User: Which surface of the target does this nanobody cover? The target is an ASCH domain-containing protein from Tupanvirus.

Target sequence: MKIWEKSIQNPSETPWADWIICGKKIWEGRLYRDDWTNVRVGDIIIFKYDNNNKNFKVVVTDLKYFIDFGEAFNTLGMGLVPVEGISVEDVVTFYKKYYSEADTIKYGVVAVGVKLL

Starting nanobody: QVQLVESGGGLVQAGGSLRLSCAASRSVDGIILMGWYRQAPGKQRELVADILGDDYTDYADSVKGRFTIARDNAKNTAYLQMNSLKPEDTAVYYCNAYLLPRVIEELWGQGTQVTVSS

Computed backbone of the complex, before any changes:
Amino acid sequence: MKIWEKSIQNPSETPWADWIICGKKIWEGRLYRDDWTNVRVGDIIIFKYDNNNKNFKVVVTDLKYFIDFGEAFNTLGMGLVPVEGISVEDVVTFYKKYYSEADTIKYGVVAVGVKLL
Amino acid sequence: QVQLVESGGGLVQAGGSLRLSCAASRSVDGIILMGWYRQAPGKQRELVADILGDDYTDYADSVKGRFTIARDNAKNTAYLQMNSLKPEDTAVYYCNAYLLPRVIEELWGQGTQVTVSS
């Protein structure tokens, strides 16, 4: 079991942190690179947001791998992006704000199953 | 199964100190997170402090610098040292713990009253 510290964004239009805290989002999507290649089921993640003024803790419950965020959303749905009726094209656009298409092709995506502690 | 047993609450004058203890009812490997929440009458339960593993501590802003959480893993016991107590700290204090490795099991103690008189 390992403890990781990671940042998470919480903008008003896509409040990623709040969605996990309220239980609507159970999958956190990241590029499969760097530390994310070493995360294991049973590990703990401390997510920090709001300029590190806020945090919450999750346990890793599962790991799933995808070629990109479109495939991830088509499989995981609202557990990844809890917006009713959202198109896969809009989901991919949300993630392009954080990750380039080139990096996504290079590394692929890991969806990290999370449960709030 | 495993139960959390709190002790150390009571009545104290403002500016005084108390030390709360929370012990697991038996030795259990896999307690990863232990902490204290408090609830005053008519208010929501709020996190006071927690400790993840050996080193990762977190505190409510209202108690920073006055309260210290510590853990004795050999005894599966958490301690909350409460110094410079204020009437605003009056509440029922609840111990909380999470067990691993497979299914997250959340445990709560019965609560212990802390009353700080002015």

Model: It covers a face built mostly of beta strands, where the target's hydrophobic Ile3, Ile44, Ile46 and Val59 lie among the charged Glu5, Lys57 and Lys115. The two ends of the target chain, Met1 and Leu117, also take part. Numbering runs sequentially along each chain and follows no antibody scheme. Every structure and outcome here comes from computational prediction, not measurement.

User: In CDR2, the binder's Leu52 rests against the target's Ile3, Ile44, Ile46 and Lys57. Is leucine 52 to isoleucine harmful or helpful to the complex?

Model: Harmful, by prediction, so the starting design remains the incumbent, the best so far. The variant has no reliable docked arrangement. Isoleucine branches closer to the backbone, which may fit poorly in this version of the loop.

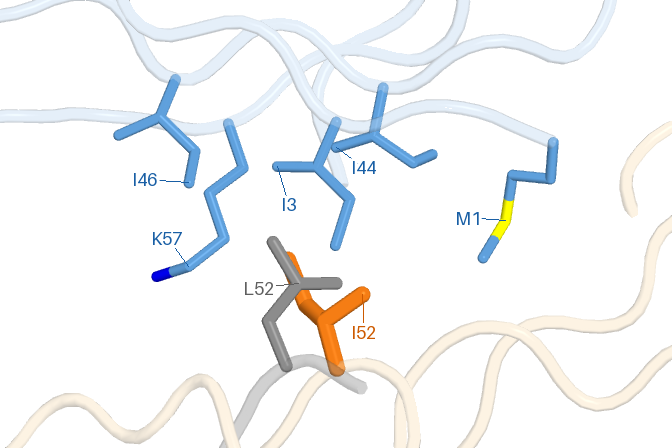
Leucine 52 to isoleucine, with the old side chain in gray, the new in orange, and target Met1, Ile3, Ile44, Ile46 and Lys57 in blue. Only one of the repeated predictions is pictured each time, with dashes for its possible hydrogen bonds; the text follows the consensus of the predictions, so the two can differ.

User: Its neighbor Gly53 has no consistent target contact. Is glycine 53 to threonine likely to harm binding?

Model: Yes, it is predicted to, and the edit is dropped. No dependable complex emerges, so contacts cannot explain the loss. A branched side chain may restrict the shapes this loop can take.

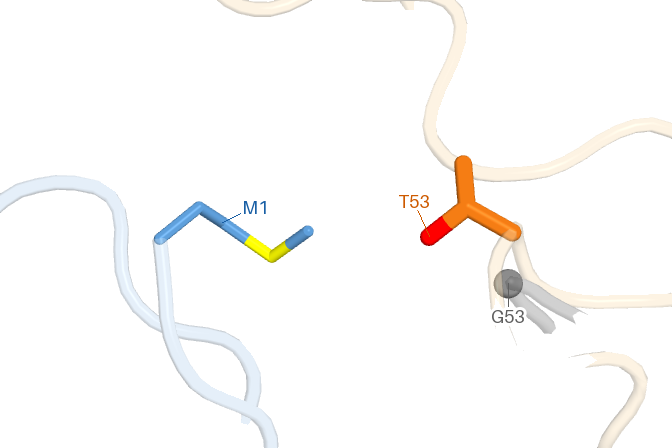
Glycine 53 to threonine, with target Met1.

User: In CDR3, the binder's Ile104 lies against target Val59 and Lys115. Where does the isoleucine 104 to leucine variant land relative to the incumbent?

Model: On par in the predictions, so the incumbent stays. Leucine keeps Val59 and trades Lys115 for the target's Leu117, while binder Ile32 picks up target Ile44. One hydrophobic fit seems to replace another of similar worth.

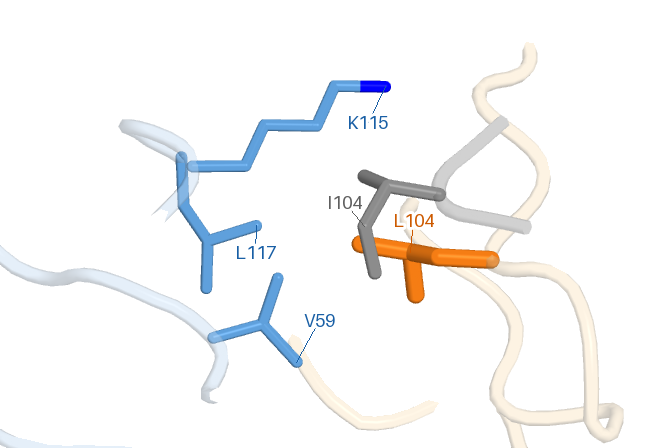
Isoleucine 104 to leucine, with target Val59, Lys115 and Leu117.

User: At that same spot over Val59 and Lys115, is the isoleucine 104 to proline variant worse at binding than the incumbent?

Model: Yes, it is predicted to be worse and is set aside. Its placement on the target is uncertain. Proline has less reach and constrains the backbone, either of which could unsettle CDR3.

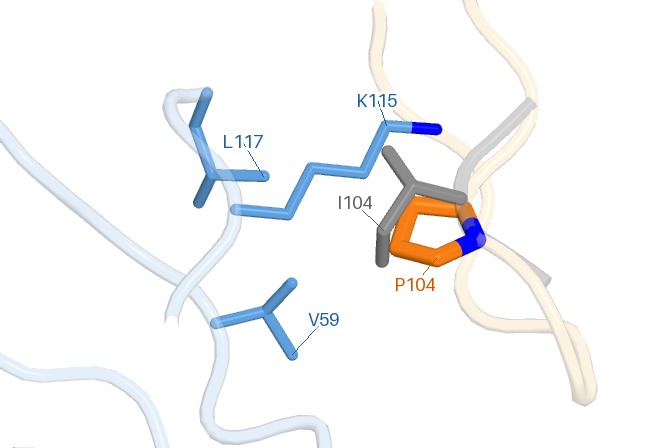
Isoleucine 104 to proline, with target Val59, Lys115 and Leu117.

User: Take leucine 52 to isoleucine, tyrosine 98 to phenylalanine, leucine 99 to arginine and isoleucine 104 to leucine together. Leu52 and Ile104 start with the contacts already described. In CDR3, Tyr98 touches target Leu117, and Leu99 has no regular partner. Is the combination harmful or helpful?

Model: Helpful, as modelled, and all four edits enter the new incumbent. Ile52 meets the target's Ile3, Ile44 and Lys57 but leaves Ile46. Phe98 keeps Leu117, Arg99 finds no lasting contact, and Leu104 spans Val59, Lys115 and Leu117. Elsewhere, binder Ile32 gains target Ile44 and Leu117, and binder Asp58 forms a salt bridge with Lys57.

No single edit can take the credit. Alone, Ile52 hurts and Leu104 is neutral, so the gain may come from the other two or from how the edits work together.

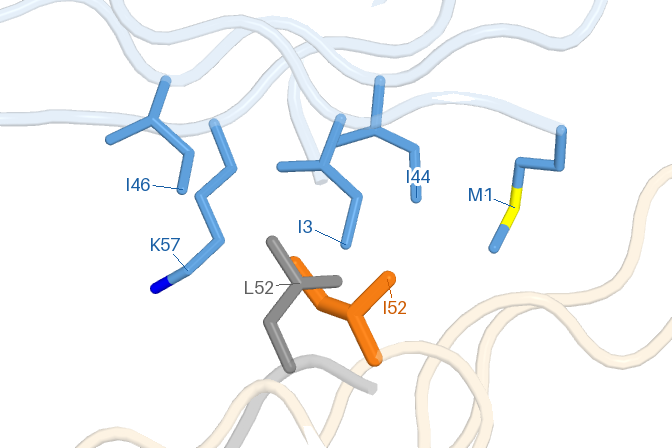
Leucine 52 to isoleucine within the combined variant, with target Met1, Ile3, Ile44, Ile46 and Lys57.

User: In CDR1, Ile32 now nestles among target Met1, Ile44, Val59 and Leu117. Is isoleucine 32 to methionine likely to harm binding?

Model: Yes, the predicted loss is large, and Ile32 stays. The variant settles into no trustworthy position. Methionine is also hydrophobic, but its longer, flexible chain probably fills this space less well than a compact, branched one.

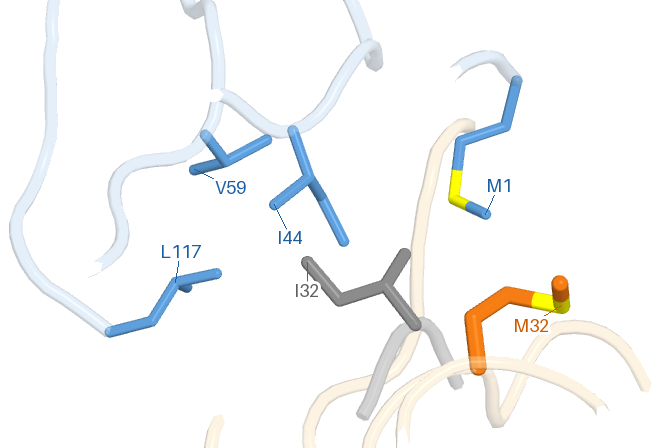
Isoleucine 32 to methionine, with target Met1, Ile44, Val59 and Leu117.

User: The binder's Gly53 still lacks a stable contact. Where does glycine 53 to threonine land against the present incumbent?

Model: Above it, by prediction, and Thr53 is carried forward. It only grazes target Ile3, while binder Tyr56 switches from hydrogen bonding with target Glu5 to packing against it. The same edit hurts the starting design, so its value depends on the surrounding sequence, perhaps through the loop's shape with isoleucine next door.

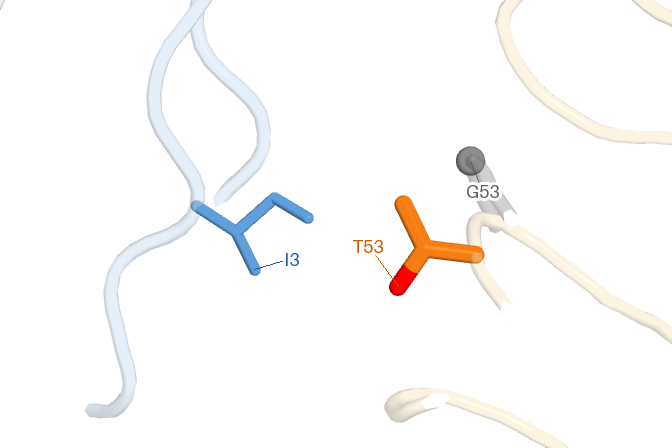
Glycine 53 to threonine near target Ile3, with the old binder laid onto the new pose.

User: The binder's Leu104 covers target Val59, Lys115 and Leu117. Is the leucine 104 to proline variant worse at binding than the incumbent?

Model: Yes, its predicted binding is far worse, so leucine remains. Proline keeps Val59 and Lys115 and reaches target Thr61, but gives up Leu117. Binder Leu100 also settles against target Gly42 and Val59, without making up the loss. Proline fares badly in both backgrounds, suggesting that this position needs more reach or a freer backbone.

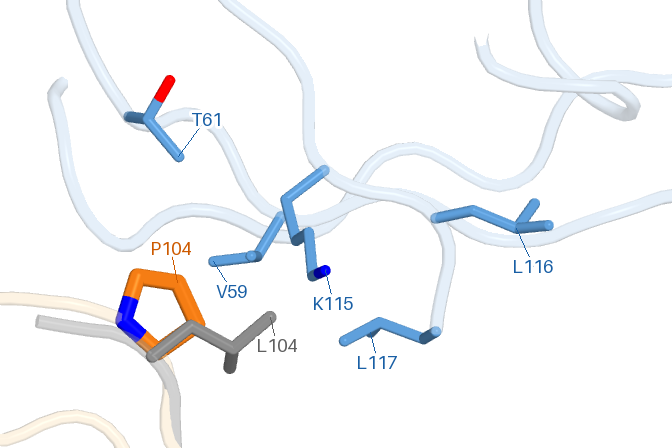
Leucine 104 to proline, with target Val59, Thr61, Lys115, Leu116 and Leu117.

User: In the incumbent's CDR3, Leu100 only brushes target Gly42 and Val59. Is leucine 100 to tyrosine harmful or helpful?

Model: Helpful in the predictions, and this variant becomes the incumbent. Tyr100 lies against Gly42, Val59 and Thr61. Glycine leaves the target's backbone exposed, and a broad, flat ring plausibly covers such a surface better than leucine does.

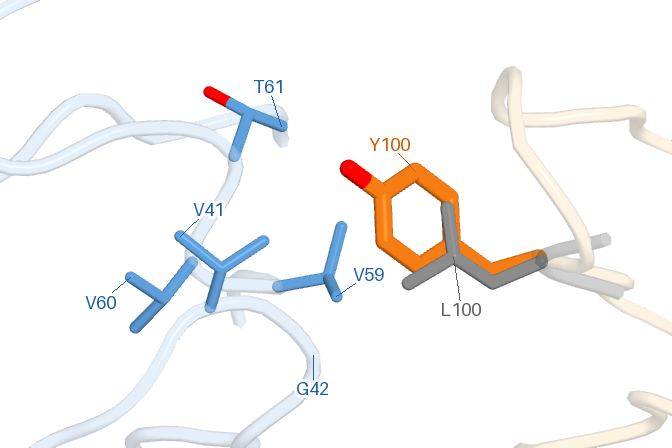
Leucine 100 to tyrosine, with target Val41, Gly42, Val59, Val60 and Thr61.

User: The binder's Ile52 contacts target Ile3, Ile44 and Lys57. Is isoleucine 52 to leucine, which restores the original residue, likely to harm binding?

Model: Yes, the computed drop is large, and Ile52 is retained. Leucine regains target Ile46, but its neighbors shift: binder Tyr56 leaves Ile3 and Glu5 and meets Lys57, while binder Asp54 moves against Ile3. That rearrangement may cost more than the added contact provides. The preference is the reverse of that in the starting design, so the better isomer appears to depend on its surroundings.

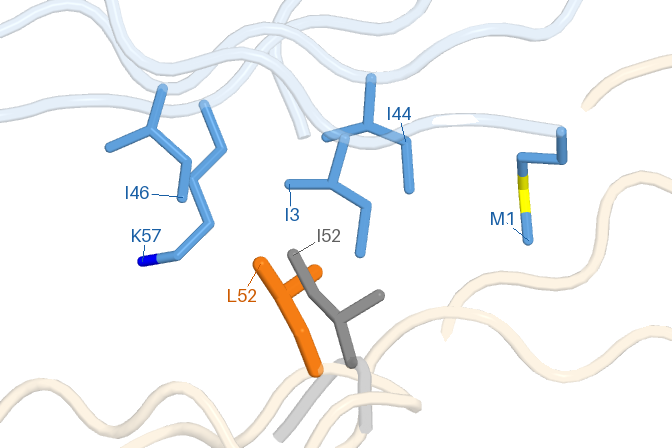
Isoleucine 52 to leucine, with target Met1, Ile3, Ile44, Ile46 and Lys57.

User: With Tyr100 on target Gly42, Val59 and Thr61, where does the tyrosine 100 to phenylalanine variant land?

Model: Level with the incumbent, as modelled, so tyrosine stays. Phenylalanine holds the same contacts and adds target Val41. This suggests that the ring does the work and the hydroxyl is dispensable.

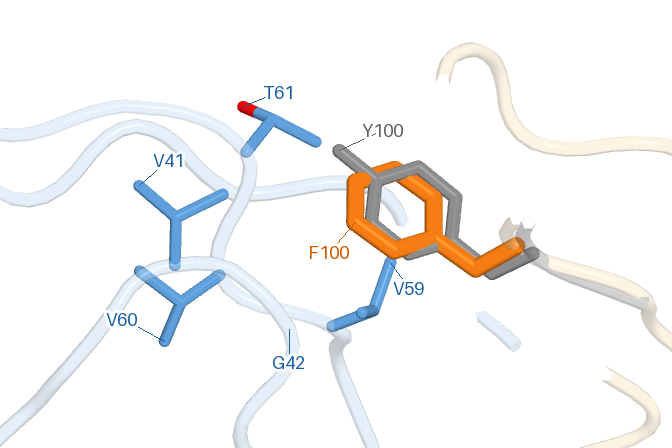
Tyrosine 100 to phenylalanine, with target Val41, Gly42, Val59, Val60 and Thr61.

User: On that same patch, is the tyrosine 100 to arginine variant worse at binding than the incumbent?

Model: Yes, it is expected to be much worse and is not kept. Arginine merely skims target Val41, Gly42, Val59 and Val60, and binder Ile32 loses Val59. A flexible, charged chain seems a poor substitute for a ring on this largely nonpolar surface.

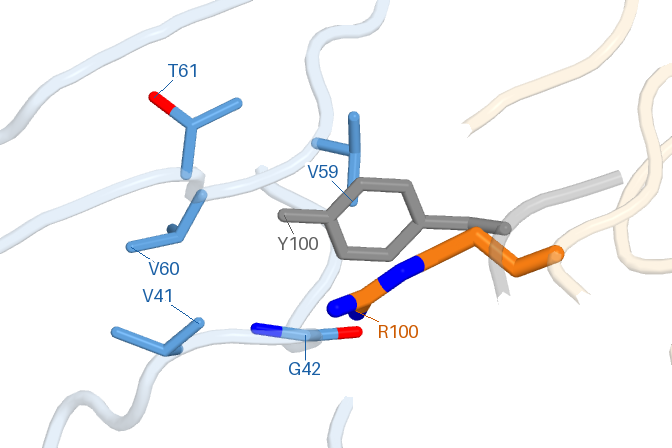
Tyrosine 100 to arginine, with target Val41, Gly42, Val59, Val60 and Thr61.

User: Next along CDR3, Pro101 makes no persistent contact with the target. Is proline 101 to threonine harmful or helpful?

Model: Helpful, by prediction, and Thr101 joins the incumbent. Threonine has no persistent partner either, so the contacts do not explain the gain. Removing proline's constraint might let the loop sit more comfortably.

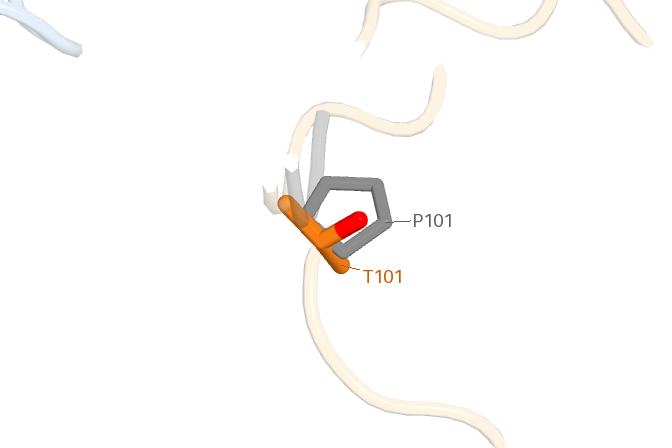
Proline 101 to threonine, with no target residue close enough to be drawn.

User: In CDR2, Tyr56 leans on target Ile3, Glu5 and Ile46. Is tyrosine 56 to histidine likely to harm binding?

Model: No, the predicted effect is about neutral, and the incumbent is unchanged. Histidine keeps Ile3 and Ile46 but loses Glu5. A smaller ring apparently suffices, and the Glu5 contact may add little.

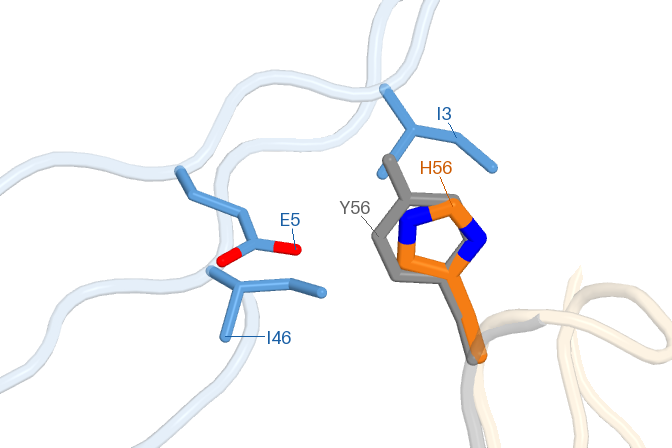
Tyrosine 56 to histidine, with target Ile3, Glu5 and Ile46.

User: Also in CDR2, Asp50 forms a salt bridge with target Lys57. Where does the aspartate 50 to arginine variant land?

Model: Far below the incumbent in the predictions, so aspartate stays. No credible binding arrangement appears. The likely cause is that the edit removes Lys57's acidic partner and puts a bulky positive group in its place.

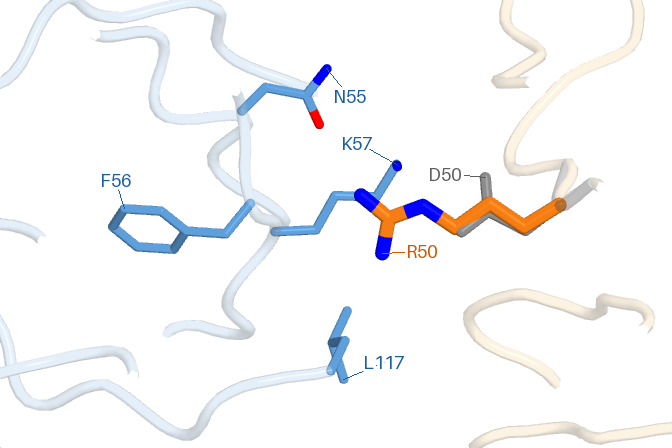
Aspartate 50 to arginine, with the variant laid onto the earlier design's pose beside target Asn55, Phe56, Lys57 and Leu117.

User: At that same salt bridge, is the aspartate 50 to lysine variant worse at binding than the incumbent?

Model: Yes, modelled binding is far worse, and the edit is discarded. The bridge disappears, Lys50 makes only glancing contact with target Leu117, and binder Ile32 loses target Ile44. Both positive replacements fare badly, consistent with repulsion from Lys57, though their greater length could also matter.

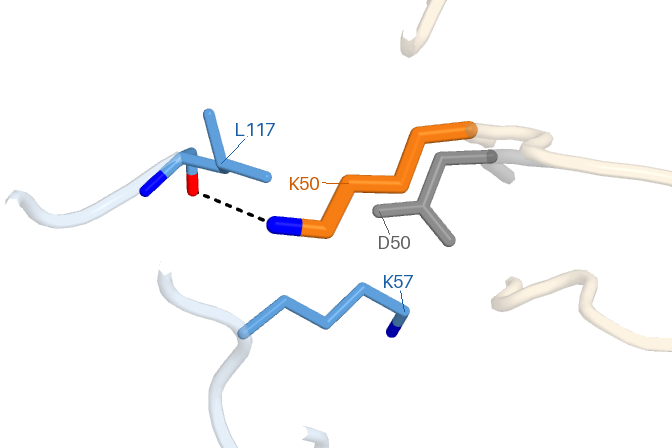
Aspartate 50 to lysine, with target Lys57 and Leu117.

User: Which design comes out best overall?

Model: The incumbent, which differs from the start by Ile52, Thr53, Phe98, Arg99, Tyr100, Thr101 and Leu104. It is predicted to bind far better than the starting design, and its interface is modelled with confidence.

Final sequence: QVQLVESGGGLVQAGGSLRLSCAASRSVDGIILMGWYRQAPGKQRELVADIITDDYTDYADSVKGRFTIARDNAKNTAYLQMNSLKPEDTAVYYCNAFRYTRVLEELWGQGTQVTVSS

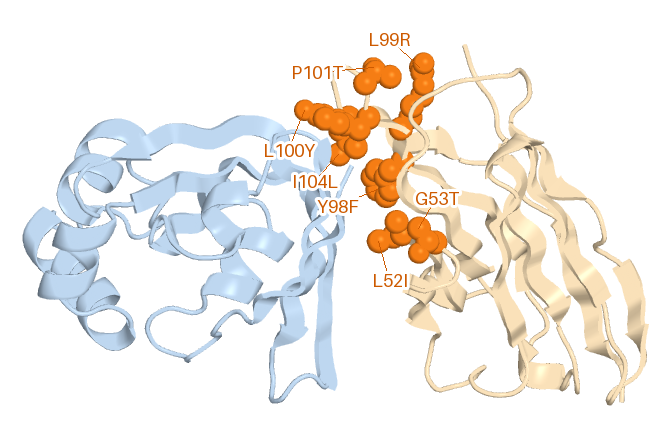
The whole final complex, with the target pale blue, the binder pale orange and the side chains that differ from the start as orange spheres.

User: What does this target want from a binder?

Model: The predictions favor closely fitted hydrophobic side chains, together with acidic partners for the target's Lys57, supplied by binder Asp50 and Asp58. They favor compact isoleucine at 32, against target Met1, Ile44, Val59 and Leu117, and leucine or isoleucine at 104, over Val59. Rings suit position 100, where tyrosine or phenylalanine covers target Gly42, Val59 and Thr61, and position 56, where tyrosine or histidine covers Ile3 and Ile46. Binder Leu33 and Phe98 also meet target Leu117, though no variant isolates their contribution.

In the final background, the predictions prefer Ile52 on target Ile3, Ile44 and Lys57, with threonines at 53 and 101 that have little or no direct contact. They disfavor positive residues at 50, arginine at 100, methionine at 32 and proline at 104. Ile52 and Thr53 each hurt the starting design on their own, so those choices are best judged together with the rest of the binder.